Designing a minibinder against a bacterial DUF2019 domain-containing protein

The target is a DUF2019 domain-containing protein from bacteria.

Target sequence: MTIDEIKIAYRMHATAHGKATMTGDYKAANRSHDELVALVPVMRSFGEAGTAALRELTEDADEAVVCWSATHLLASDEGKALGALEPLARKPGPIGFNAKMVIQQWKKGELPLP

Starting binder sequence: MSEKEINKLVKRVQDLVYAVAEKLDEQGDDDGAVELLKKYFDDDVLGELAEADDAEGLEEAIEELEEELEELES

This is the structural model for those sequences.
């Protein structure tokens, strides 16, 4: 896969995960989750190109894409990742709460990352 | 039971998990909030119930979460 194909797939699965979660479609949400997690090692194998792809994804219009990509970016570019997560964490609702918990877990060194 | 009906029960569990986790966090128990989120979403408790089409198990989870929420709100 090219890095461009991976970015498209990542965005697609993150968007699908957000939609499935909103409707309680757990089977679809799990498939999308598994696909996202599987993409991370592939993106990391591209080195800086993979990190740059994650940085671009943190600027997406879809907050689910931002939350997923910023979480995966933490280990490679903490400043950019936190810069994307902190505005989300101030929002009410599940995305805001998840972002808040991701930040807290990261600062404690307890966030499991692929 | 239809997939749509199972999804409604799953959504109710999800909403309750967030409501309870938010209450725990407001009370200073953010570790408890994280453990609840991990139990249902990362350790796949919700997924196992949904995969089995286990409406009875989903309804039990709803009842337990509603009780916990009520205790935290009292």
């Amino acid at each position: 896969m090219t890095i461009d194909e991976i970015k498209i797939a990542y965005r697609m699965h993150a968007t699908a995960h957000g939609k499935a979660t909103m409707t309680g479609d757990y089977k679809a949400a799990n498939r999308s989750h598994d696909e996202l997690v599987a993409l991370v090692p592939v993106m990391r194998s591209f080195g800086e190109a993979g990190t740059a792809a994650l940085r671009e994804l943190t600027e997406d219009a879809d907050e689910a894409v931002v939350c997923w990509s910023a979480t995966h970016l933490l280990a490679s570019d903490e400043g950019k990742a936190l810069g994307a997560l902190e505005p989300l964490a101030r929002k009410p609702g599940p995305i805001g709460f998840n972002a808040k918990m991701v930040i807290q877990q990261w600062k404690k060194g307890e966030l499991p990352l692929p | 039971m239809s997939e749509k009906e199972i999804n409604k029960l799953v959504k109710r569990v999800q909403d309750l998990v967030y409501a309870v986790a938010e209450k725990l966090d407001e009370q200073g128990d953010d570790d408890g909030a994280v453990e609840l989120l991990k139990k249902y979403f990362d350790d796949d408790v919700l997924g196992e119930l949904a995969e089995a089409d286990d409406a009875e198990g989903l309804e039990e989870a709803i009842e337990e979460l509603e009780e916990e929420l009520e205790e935290l709100e009292s």

All structures and binding effects described here are computed, not measured.

Round 1 tries N7D + D30N, and predicted binding stays about the same. Binder residue 7 still rests against target Gly24, but now puts a negative charge near target Asp25. Binder residue 30 gives up its salt bridge to target Lys108 and only grazes target Gln104, which suggests that the bridge is dispensable. The starting design remains the baseline.

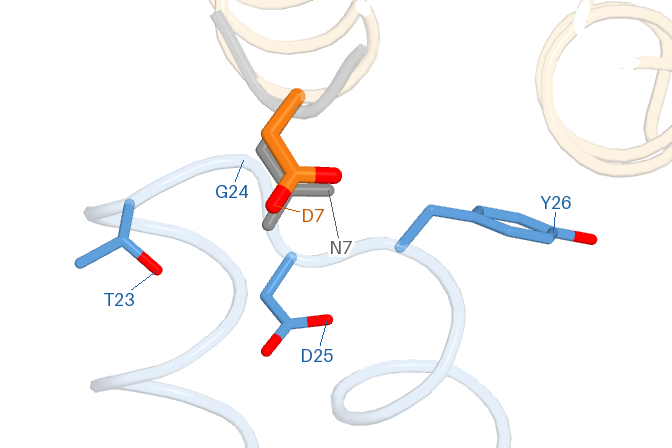
N7D beside target Thr23, Gly24, Asp25 and Tyr26, with the old side chain gray, the new one orange and target residues blue. Throughout, dashed lines are the polar contacts of just the one model drawn; the text follows the consensus of the predictions, so the two can differ.

In round 2, Q14R + V34I makes little difference to predicted binding and is not kept. The binder's Arg14, like the glutamine before it, only brushes target Thr21. Its Ile34 meets the same target residues as valine did, Met101 and Gln105, so the extra carbon finds no new partner.

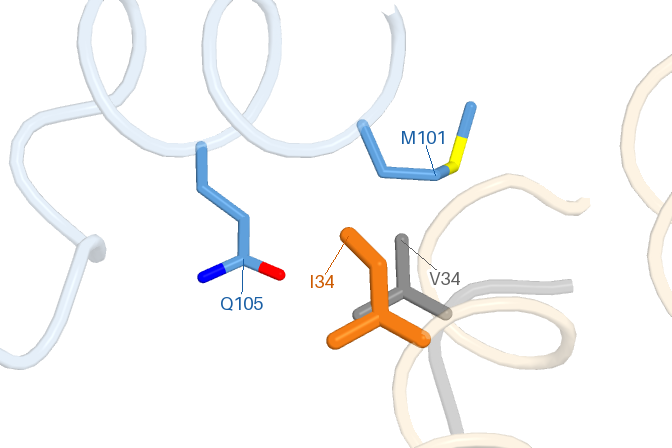
V34I with target Met101 and Gln105.

Round 3, V10L + A21Y, is predicted to impair binding. The binder's Leu10 shifts from target Gly24 to Tyr26, and its Tyr21 reaches target Lys100 as well as Phe97. Binder Gln14 gains hydrogen bonds, but binder Asn7 and Lys11 lose their hold on the target's Met22 to Asp25 stretch. The added bulk may displace the first helix, and the pair is dropped.

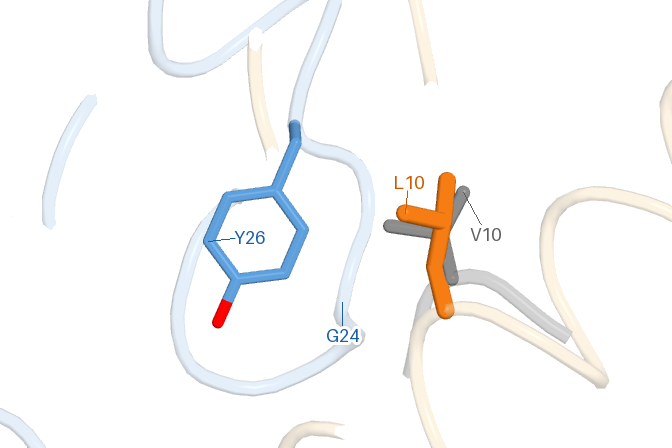
V10L near target Gly24 and Tyr26.

Round 4 tests D25L alone, which is also predicted to impair binding. The binder's Asp25 lies against target Phe97 and forms a salt bridge with target Lys100. Leucine cannot pair with that positive charge, a likely reason for the loss, although the variant's placement is too uncertain to describe its contacts. Aspartate stays.

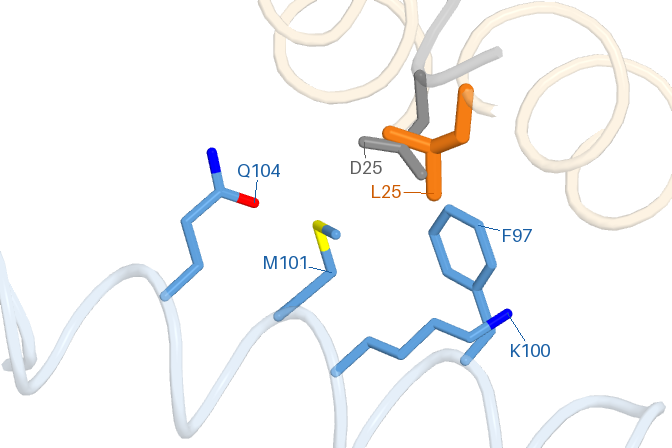
D25L with target Phe97, Lys100, Met101 and Gln104.

With V13A in round 5, predicted binding is essentially unchanged. Neither side chain makes lasting contact with the target. Elsewhere, binder Asn7 parts from target Asp25 and binder Asp53 loses its salt bridge to target Lys27, at no evident cost. The baseline is retained.

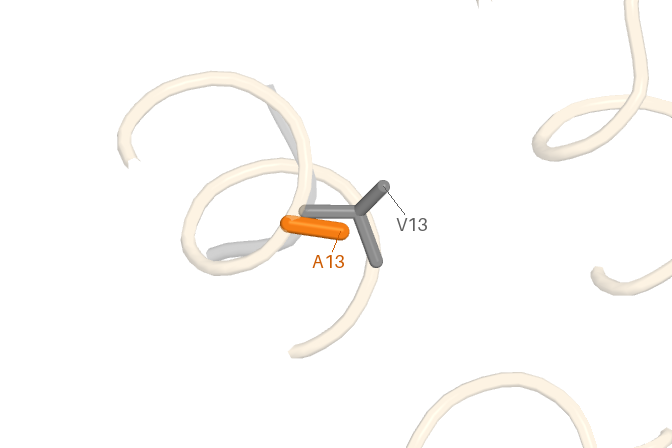
V13A, with no target residue close enough to be drawn.

Round 6 introduces K23E + D30S, a pair predicted to improve binding. Binder residue 23 stays clear of the target, while Ser30 trades the salt bridge with target Lys108 for a hydrogen bond to target Gln104. A short hydroxyl side chain may suit this spot better than aspartate or asparagine, but the charge reversal at 23 could also contribute. Both mutations enter the baseline.

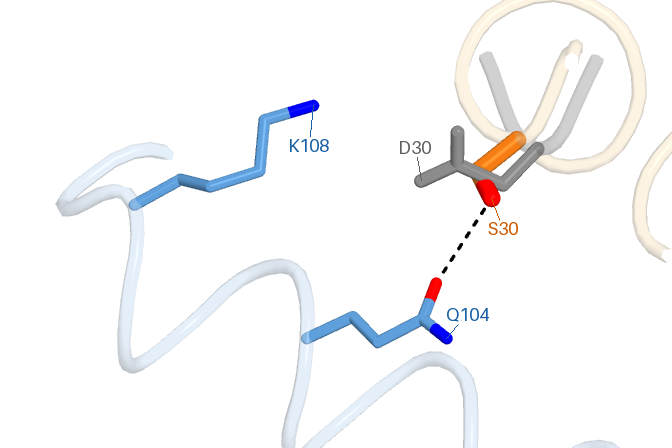
D30S with target Gln104 and Lys108.

For round 7, Q14L + Y18I is predicted to impair binding sharply. The binder's Tyr18 nestles among target Pro94, Phe97 and Asn98 and hydrogen-bonds to Asn98, whereas isoleucine scarcely reaches Phe97. Binder Leu14 settles against target Thr21, but the binder's second helix loses contacts with target Met101 and Gln104. Removing the tyrosine's ring and hydroxyl is the likelier cause, though it is not tested alone. Neither mutation is kept.

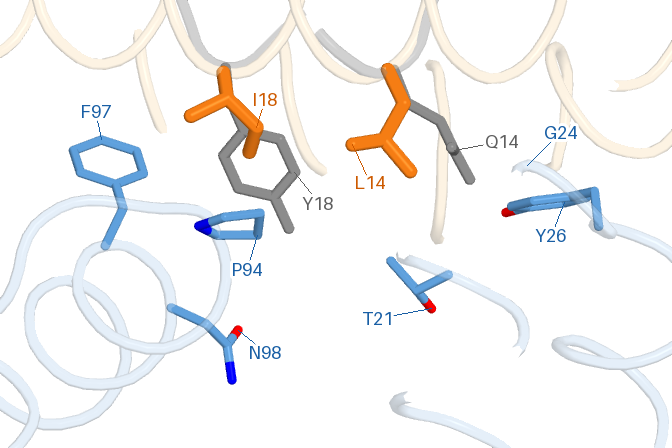
Y18I and Q14L with target Thr21, Gly24, Tyr26, Pro94, Phe97 and Asn98.

Round 8 combines K11F + D25L and is predicted to impair binding severely. In the baseline, binder Lys11 leans on target Met22 and binder Asp25 pairs with target Lys100. The variant has no reliable modelled position on the target. D25L is already unfavorable alone, and phenylalanine may add to the damage. The baseline stands.

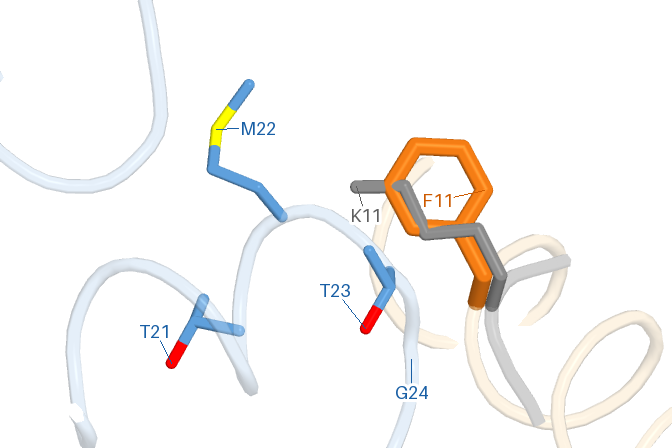
K11F near target Thr21, Met22, Thr23 and Gly24.

The mutations of round 9, Y40V + G47P, are predicted to impair binding. Both original binder residues lightly touch target Tyr26. Val40 loses that contact, while Pro47 presses closer and the backbone of binder Phe41 gains a hydrogen bond to the same tyrosine. These contacts do not explain the decline, though proline may strain the binder's third helix. The pair is set aside.

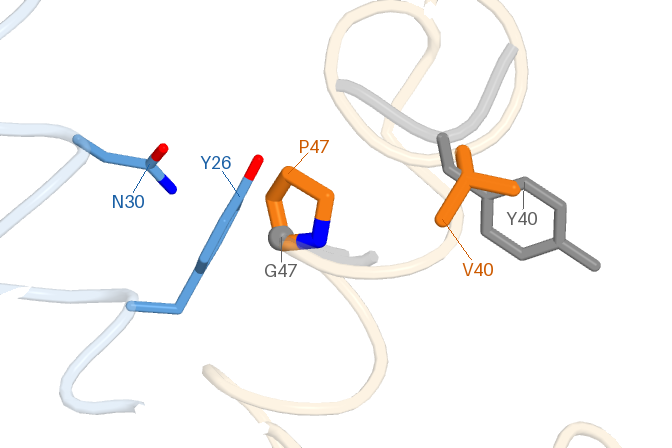
G47P and Y40V with target Tyr26 and Asn30.

In round 10, N7Y + D25P is predicted to impair binding greatly, and the variant cannot be placed with confidence. Tyrosine is much larger than the binder's Asn7, which fits against target Gly24 and Asp25. Proline at binder position 25 removes the charge facing target Lys100 and tends to disrupt helices. Either could be responsible, and both are discarded.

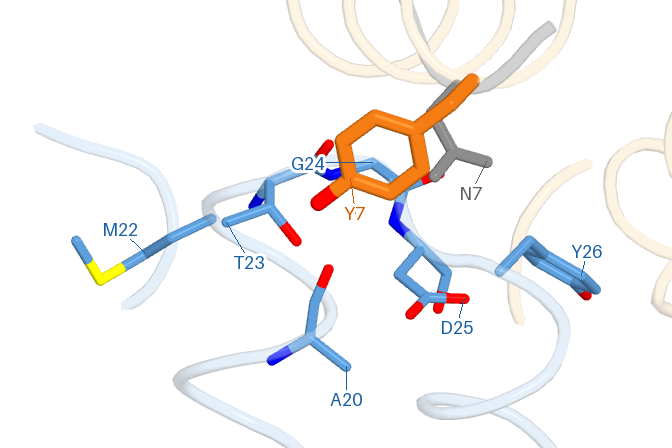
N7Y laid onto the earlier design's pose, with target Ala20, Met22, Thr23, Gly24, Asp25 and Tyr26.

Round 11 makes the single mutation L58Y, which is predicted to improve binding. Neither residue at this position in the binder's fourth helix keeps contact with the target. However, binder Asp25 now also touches target Met101, and binder Asp44 gains a hydrogen bond to target Asn30. The effect is presumably indirect, perhaps through how the binder's helices sit together. Tyr58 joins the baseline.

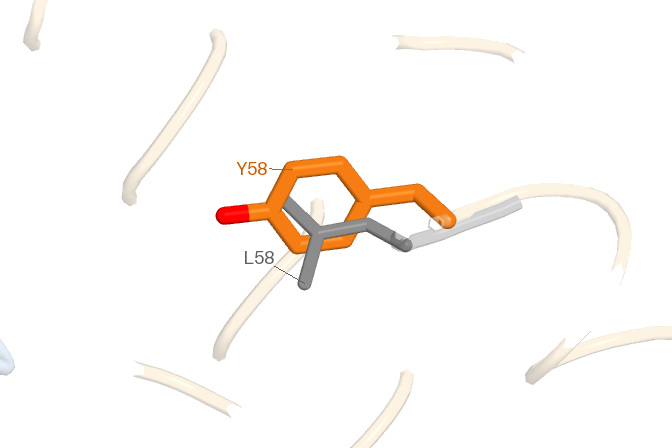
L58Y, with no target residue near enough to be shown.

K11E + Q14K, in round 12, is predicted to impair binding markedly. The binder's Glu11 keeps only a faint contact with target Met22, while its Lys14 lies against target Thr21. Since arginine at 14 is tolerated in round 2, suspicion falls on the loss of Lys11, but the pair does not separate the two effects. The baseline is unchanged.

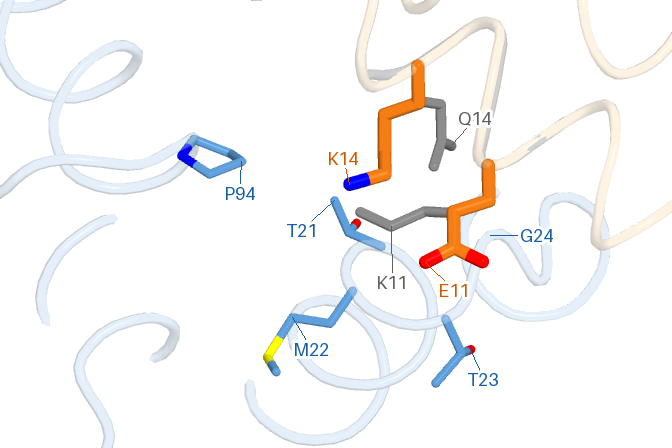
Q14K and K11E with target Thr21, Met22, Thr23, Gly24 and Pro94.

Round 13 brings K11Q + A33M, predicted to impair binding by a wide margin. The binder's Gln11 hydrogen-bonds to the backbone of target Met22 and Thr23, and its Met33 reaches target Phe97 and Lys100, where alanine hardly meets the target. Yet binder Tyr18 loses target Asn98 entirely, and binder Asp25 leaves target Phe97. The new contacts seem to come at the expense of more valuable ones, so the pair is dropped.

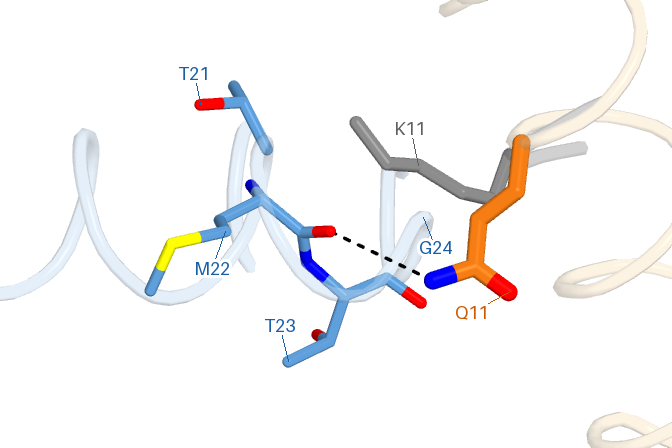
K11Q with target Thr21, Met22, Thr23 and Gly24.

Round 14 repeats V13A on the current baseline, and this time it is predicted to impair binding strongly. Binder residue 13 still has no lasting target contact, but both contacts gained with L58Y disappear. Valine may support the helix arrangement that Tyr58 favors, which would explain why the mutation is neutral in round 5. Val13 stays.

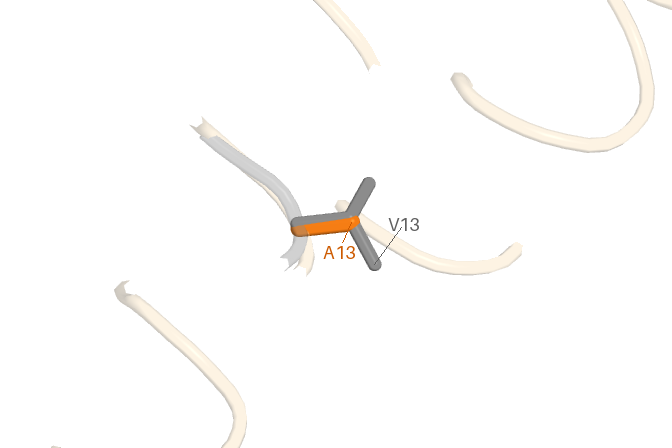
V13A, with no target residue within drawing range.

L37I, in round 15, is predicted to impair binding. Both binder side chains touch target Phe97, so the contacts offer no explanation. Isoleucine branches closer to the backbone and may fit this helical position less well. Leucine is retained.

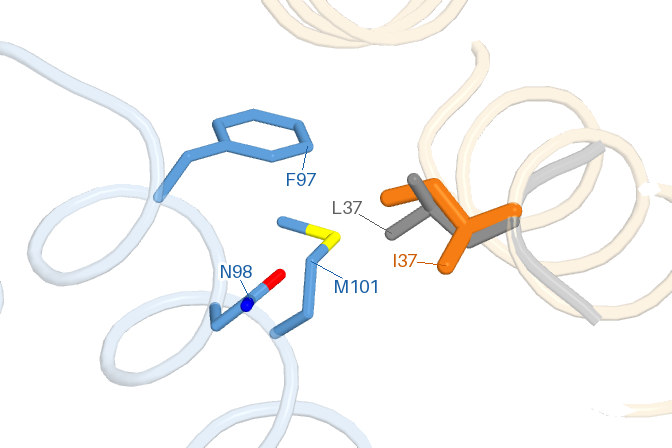
L37I with target Phe97, Asn98 and Met101.

Round 16 tries V10A + D44N, and the pair is predicted to improve binding. Binder residue 10, which touches target Gly24 and Tyr26 in the baseline, keeps only Gly24 as alanine. Binder Asn44 preserves the hydrogen bond to target Asn30 without a charge. Binder Gln14 gains hydrogen bonds to target Tyr26 and the Thr21 backbone, and target Met101 now meets binder Leu37 instead of binder Asp25. A smaller residue 10 may let the first helix settle better, but neither mutation is isolated, and the Gln14 bonds also appear in the unfavorable round 3. Both mutations are kept.

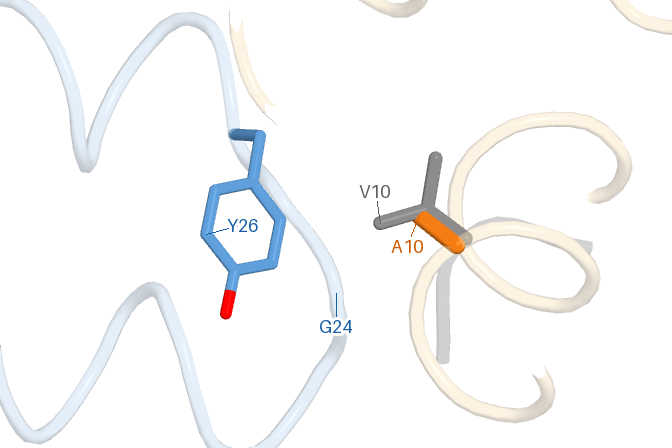
V10A with target Gly24 and Tyr26.

The best design overall carries V10A + K23E + D30S + D44N + L58Y. It has a confidently modelled interface and is predicted to bind far better than the starting design.

Final binder sequence: MSEKEINKLAKRVQDLVYAVAEELDEQGDSDGAVELLKKYFDDNVLGELAEADDAEGYEEAIEELEEELEELES

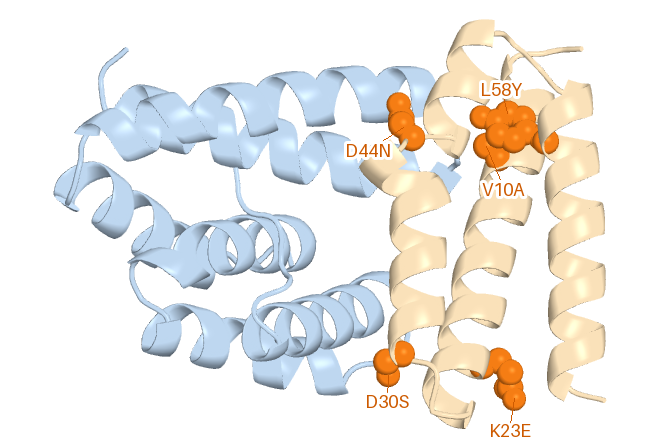
The final complex, with the target pale blue, the binder pale orange and side chains that differ from the start as orange spheres.

Against this target, the predictions favor a binder that covers the surface around target Phe97 and Met101. Binder Tyr18 supplies an aromatic ring and a hydrogen bond to target Asn98, Leu37 and Val34 supply hydrophobic contact, and Asp25 supplies a negative charge for target Lys100. Along the target's Thr21 to Tyr26 stretch, the preferred design has a small residue at binder position 10, lysine at 11 and a hydrogen-bonding glutamine at 14. Neutral polar groups at binder positions 30 and 44 suit target Gln104 and Asn30, though the evidence comes from paired mutations. Away from the interface, the predictions favor Tyr58 together with Val13.

The models disfavor leucine at binder position 25 and isoleucine at 37. With less certainty, since these changes come in pairs, they also argue against replacing Tyr18 or Lys11, adding bulk at 7, 10, 21 or 33, and putting proline at 25 or 47. Extra contacts alone do not ensure better predicted binding, especially when established ones are lost.